# Designing a minibinder against an N-acetyltransferase domain

The target is an N-acetyltransferase domain-containing protein from Alphaproteobacteria. Its binding site combines an alanine-rich helix with neighbouring strands and loops, including the N-terminus. All structures and binding outcomes here are computed, not measured.

Target sequence: MQVRTAETGDAEAMSRILKAITAATGRERPSDVAFVLSTYVRHPAGILCSVAVSELNEVVGFQSLIRAVPGNPYDVEAGGGIIGTHIDPLAHRAGIGKALFAISRAAAASAGFERIDAKIGRGNHAALRYYEALSFRTYREEADAIHKVFEVTTEAS

Starting binder, 90 residues: NDEHLGEFEEFLKELMNDPEFKKLQKQMTPEIRKKFIDYLMEFLNEYLEDLEEMDEEELENFAKIQDKKRVERGKREFLAGLKKILEEDQ

Backbone model:
Amino acid sequence: MQVRTAETGDAEAMSRILKAITAATGRERPSDVAFVLSTYVRHPAGILCSVAVSELNEVVGFQSLIRAVPGNPYDVEAGGGIIGTHIDPLAHRAGIGKALFAISRAAAASAGFERIDAKIGRGNHAALRYYEALSFRTYREEADAIHKVFEVTTEAS
Amino acid sequence: NDEHLGEFEEFLKELMNDPEFKKLQKQMTPEIRKKFIDYLMEFLNEYLEDLEEMDEEELENFAKIQDKKRVERGKREFLAGLKKILEEDQ
């Protein structure tokens, strides 16, 4: 497995991952290639979008880190990072999410972010467990979503 | 496999606390940040490749032997390589 920056040519594979997640969870969300390009690969506030690629040269996951701008659709305080993680539910390799986050955490630090926000659907138990395992903590709960934060510049824990 | 990323995570912690990196961080432009991220991805991918070449016994031994000298050497190697990459743009 390797991690690299997402390219426009990855958009079809990324779209298939989003559709596979919808099929596995029943959670509907935008997943077409145009959405992937605008939201992940070419996001105007994007810091990094990375892909995990298998030994068979298949995209098996991706992670997006964007800057939180005023008025963002996640209702997150401006100035930090916003992260989204999408892993092919059929991928059997452990460590995909950890490898992606190792790079995204470093990218957030290099961009001067003090925090990284994740907004997680309340019923998305896999994503909740993933971010908790990465030491994200819950700081806000809504009817449909849980907000977790990772503190990038916290003194050595 | 997840447990074997612990040494890379310690390397990142040591790197981000290193005075040479902190000096560079104050000078980060989007261009310098991209070079830093690209080079860090090369380090991660070499680390992952090395782990993938190990059998189960080698992985167990690697996980039991956390080597602070290995982390420090990796940090020094990374900082030296990054400096060369950034100097080539001047």

Initially, binder helix 1 lies along the target helix between K98 and A109. Binder helix 3 covers target I103, L48 and V3 and reaches the N-terminal M1. Each mutant is made from and compared with the parent, the best design so far. Replacements always refer to the binder.

## 1. L12I

L12I is predicted to be advantageous. This helix 1 side chain shifts from target A102 to R105 and A106. Isoleucine is the same size as leucine but branches nearer the backbone, which may fit the target helix better. The mutant becomes the parent.

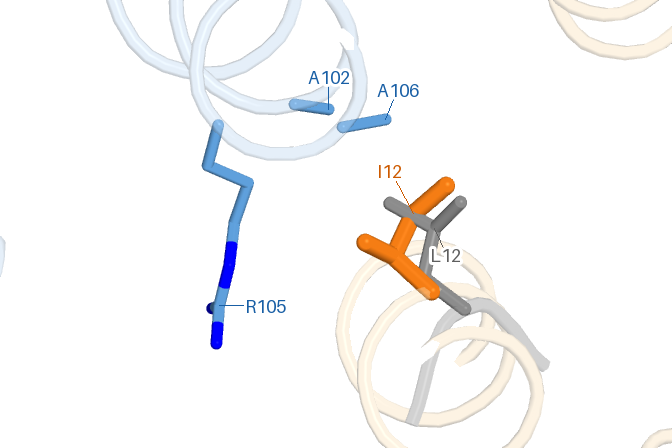
L12I beside target A102, R105 and A106, with the old side chain gray, the new one orange and target residues blue. The close-ups each come from a single predicted structure, whose polar contacts are dashed; some don't hold up in repeat predictions, and the text doesn't count them.

## 2. K22R/Q25M/E52Q

With K22R/Q25M/E52Q, the modelled interaction gets much weaker, and the binder cannot be placed reliably. In the parent, K22 has no lasting target contact, Q25 hydrogen-bonds to the backbone of target A109, and E52 engages target M1 and R93. Methionine cannot make that hydrogen bond, and glutamine cannot keep the salt bridge to R93. Either loss could contribute.

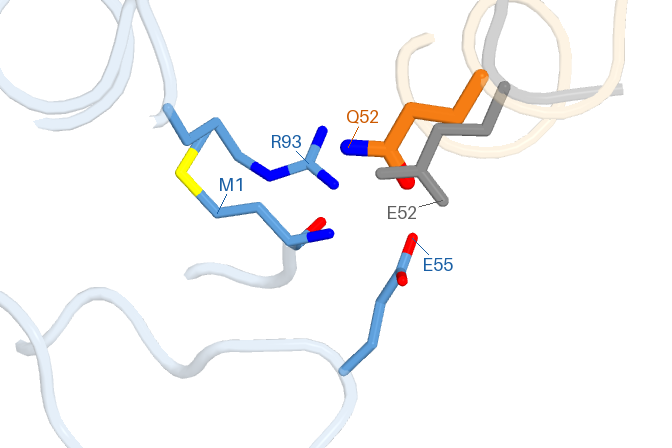
E52Q laid onto the parent's pose, with target M1, E55 and R93.

## 3. M41F

M41F is a far poorer predicted binder. In helix 3, methionine rests against target R4, L48 and I103. Phenylalanine keeps these neighbours and adds V3, T5 and S50, so lost contacts do not explain the result. The rigid ring may crowd a space that suits a flexible chain.

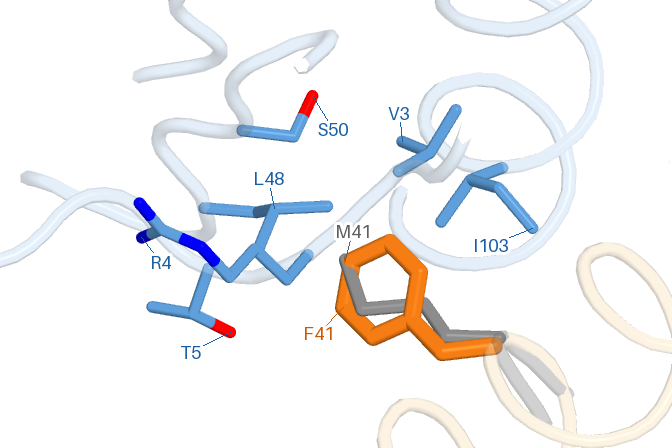
M41F among target V3, R4, T5, L48, S50 and I103.

## 4. D2L/F36L/I37N

D2L/F36L/I37N is predicted to be severely damaging, leaving no dependable binding arrangement. The parent's D2 touches target G95 and K98, its F36 covers target A106 and S110, and its I37 meets target L48 and A107. Shrinking one hydrophobic side chain and making the next polar plausibly loosens helix 3, although the replacements' effects cannot be separated.

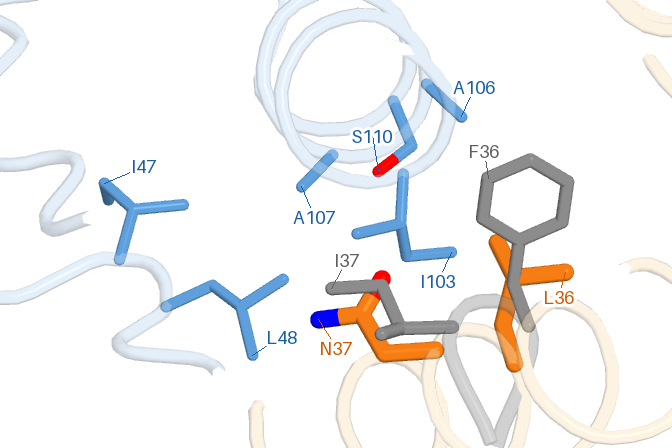
I37N and F36L with target I47, L48, I103, A106, A107 and S110.

## 5. L44K

L44K is expected to be a much weaker binder. The helix 3 leucine nestles among target V3, A99 and I103, whereas the mutant's placement is uncertain. Burying a charge in this nonpolar patch is probably costly.

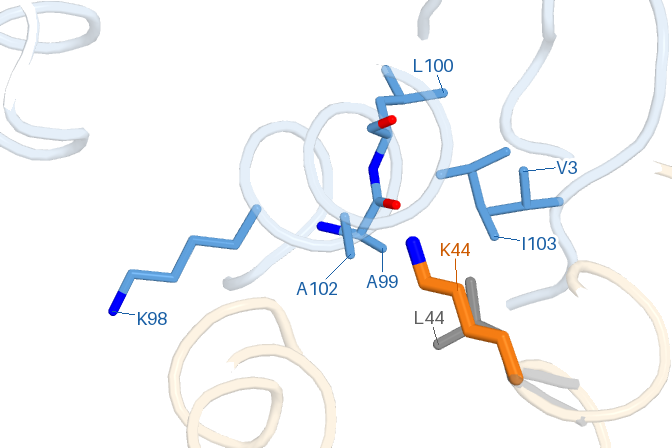
L44K laid onto the parent's pose, with target residues including V3, A99 and I103.

## 6. K22G

K22G is predicted to be tolerated, with little change. Neither residue keeps a contact with the target from this helix 2 position, which may explain why the side chain is dispensable. The parent keeps K22.

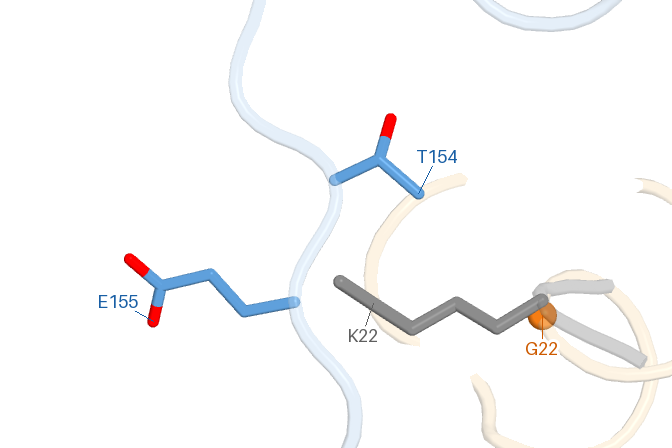
K22G with target T154 and E155.

## 7. F36V

The modelled interaction gets far weaker with F36V, and no trustworthy complex emerges. The parent's ring lies over target A106 and S110. Valine probably cannot reach these small residues, and it is also less suited to a helix.

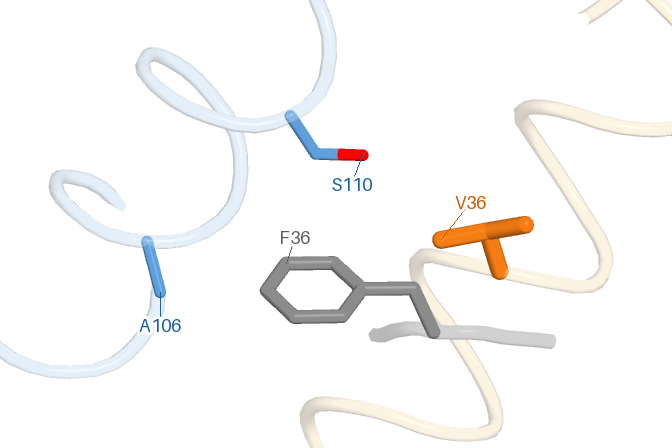
F36V opposite target A106 and S110.

## 8. L5I

L5I is a better predicted binder. In the current parent, this helix 1 leucine touches target G95 and K98, and isoleucine does the same. The contacts therefore leave the gain unexplained, though a closer fit is possible. L5I is carried forward with L12I.

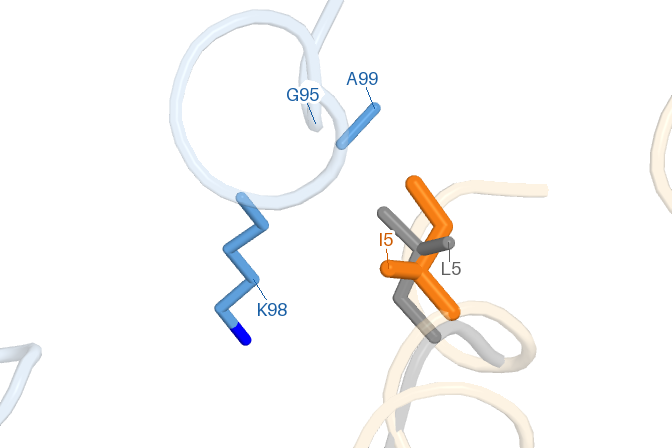
L5I near target G95, K98 and A99.

## 9. M16L

M16L is expected to be a weaker binder. From helix 1, methionine lies against target A106 and A109, while leucine touches both and also R105. Despite the added neighbour, the branched chain may conform less well to this surface. M16 stays.

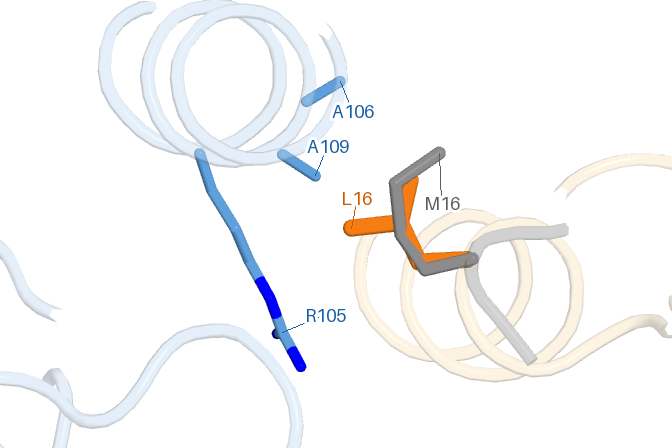
M16L alongside target R105, A106 and A109.

## 10. I12F/R33L/M41S

I12F/R33L/M41S is predicted to be highly damaging, with the binding mode left unresolved. The parent's R33 sits near the like-charged target R67, but also leans on target I47, S110 and A111. Any relief from removing its charge may be outweighed by disturbing those contacts, by a bulky F12 beside target R105 and A106, or by S41 covering less of target L48 and I103.

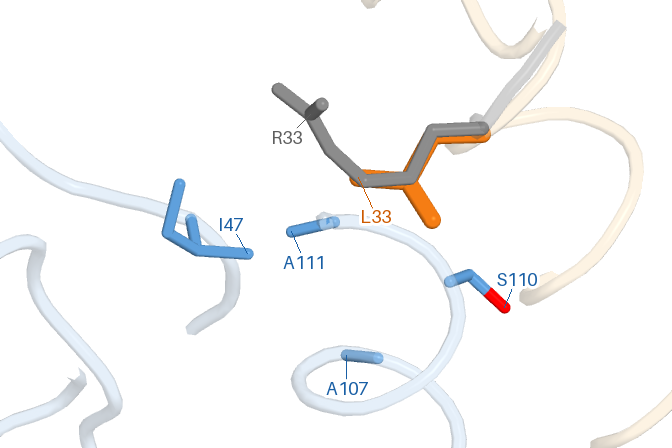
R33L with target I47, A107, S110 and A111.

## 11. K13E

K13E leaves the modelled interaction about the same. The helix 1 lysine touches target R105, and glutamate forms a salt bridge with it. Meanwhile, binder M16 trades target A106 for R105. The new charge pair may only repay the cost of shedding water. K13E is not carried forward.

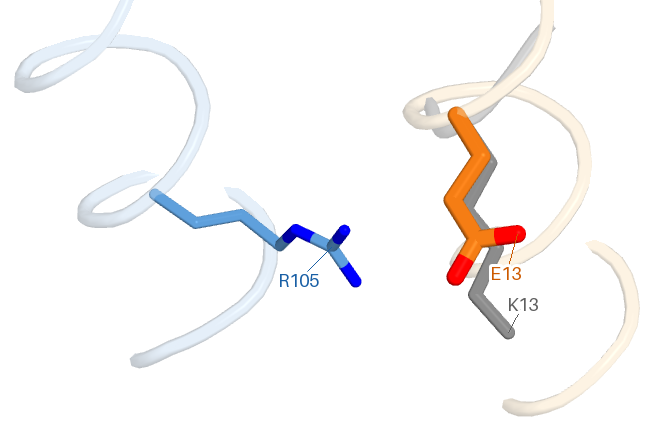
K13E next to target R105.

## 12. F8Y/L40F/E52K

F8Y/L40F/E52K is a much poorer predicted binder and has no well-defined docked position. The parent's F8 and L40 meet target A102 and I103 respectively, where larger side chains may not fit. E52K also puts a positive charge where the parent forms a salt bridge with target R93. Any of these changes could be responsible.

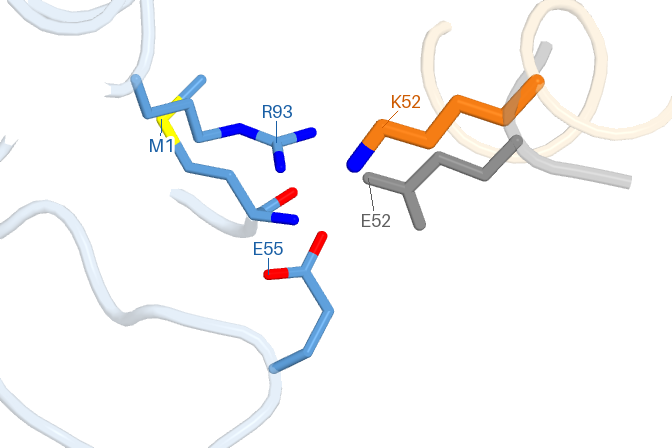
E52K laid onto the parent's pose, with target M1, E55 and R93.

## 13. E3D/I5M/Y39F

With E3D/I5M/Y39F, the modelled interaction gets stronger. In the binder's N-terminal loop, E3 has no persistent target partner, but D3 lies against target A94, G95 and K98 and forms a salt bridge with K98. Binder position 5 keeps target K98 and exchanges G95 for A99, while binder I12 loses target A106. Neither residue at position 39 engages the target consistently. The loop's new contacts are a plausible cause, but no replacement is tested alone. All three pass into the parent.

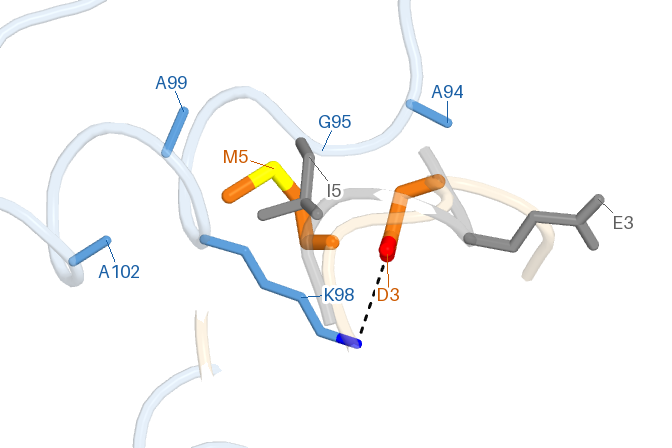
I5M and E3D with target A94, G95, K98, A99 and A102.

## 14. D3E/M28L/D55S

D3E/M28L/D55S is expected to be a far weaker binder. Restoring glutamate removes the contacts at position 3, including the salt bridge to target K98. In the other binder loops, L28 touches target S110 as M28 does, and position 55 remains without a stable contact. Binder R33 also loses target I47. The result is consistent with a useful role for the shorter aspartate, without isolating it.

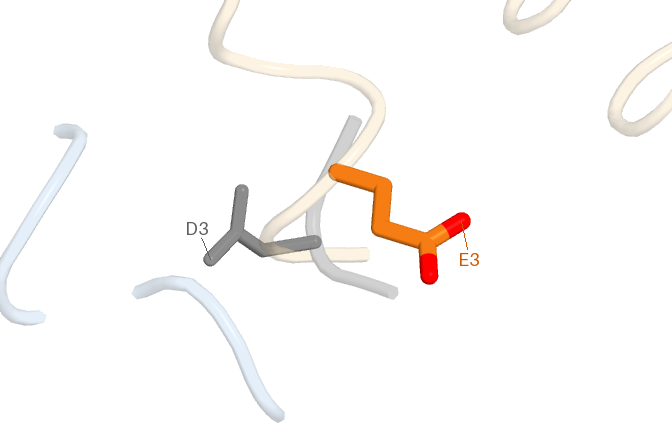
D3E with the parent laid onto the new pose and no target residue close enough to draw.

## 15. Q25K

Q25K is predicted to be damaging. The helix 2 glutamine hydrogen-bonds to the backbone of target A109, which lysine only grazes. Binder F21 gains a contact with target S110, apparently too little to make up for the lost bond. Q25 stays.

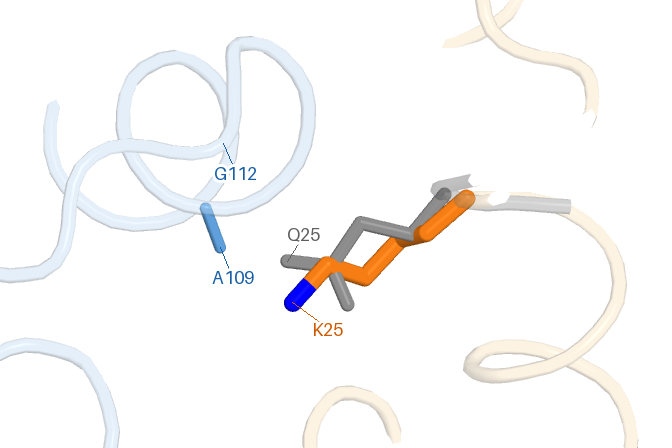
Q25K near target A109 and G112.

## The resulting design

The best design is mutant 13, which carries E3D/L5M/L12I/Y39F relative to the start. It is a far better predicted binder than the starting design, and its interface is modelled with confidence.

Final sequence: NDDHMGEFEEFIKELMNDPEFKKLQKQMTPEIRKKFIDFLMEFLNEYLEDLEEMDEEELENFAKIQDKKRVERGKREFLAGLKKILEEDQ

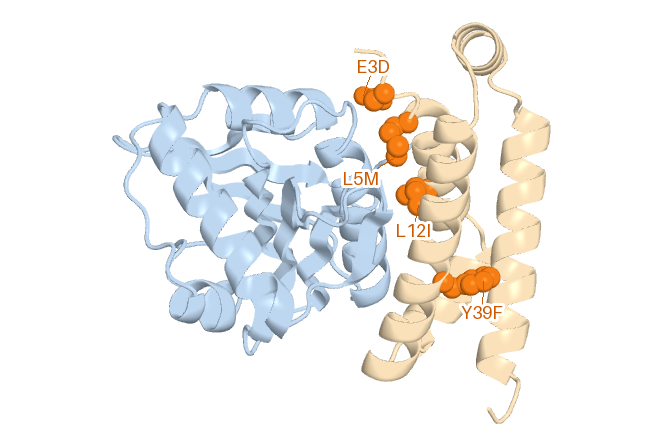
The final complex, with the target pale blue, the binder pale orange and side chains that differ from the start as orange spheres.

## What this target wants from a binder

The predictions favor a closely fitted hydrophobic face on binder helix 3. Single replacements support a large ring at F36 over target A106 and S110, a flexible chain at M41 against target L48 and I103, and a nonpolar L44 among target V3, A99 and I103. Binder I37 and L40 complete this face. On helix 1, shape appears to matter: isoleucine is preferred to leucine at positions 5 and 12, and methionine to leucine at 16. Methionine also serves at position 5 in the best combination.

Around this core, the models favor binder Q25 hydrogen-bonding to the backbone of target A109. They also favor binder D3 and E52 paired with target K98 and R93 respectively, although that evidence comes only from combined replacements.

The changes to avoid are a positive charge at binder position 44, a small side chain at 36, an aromatic ring at 41 and loss of the hydrogen bond at 25. Extra contacts or a new salt bridge do not by themselves ensure stronger predicted binding.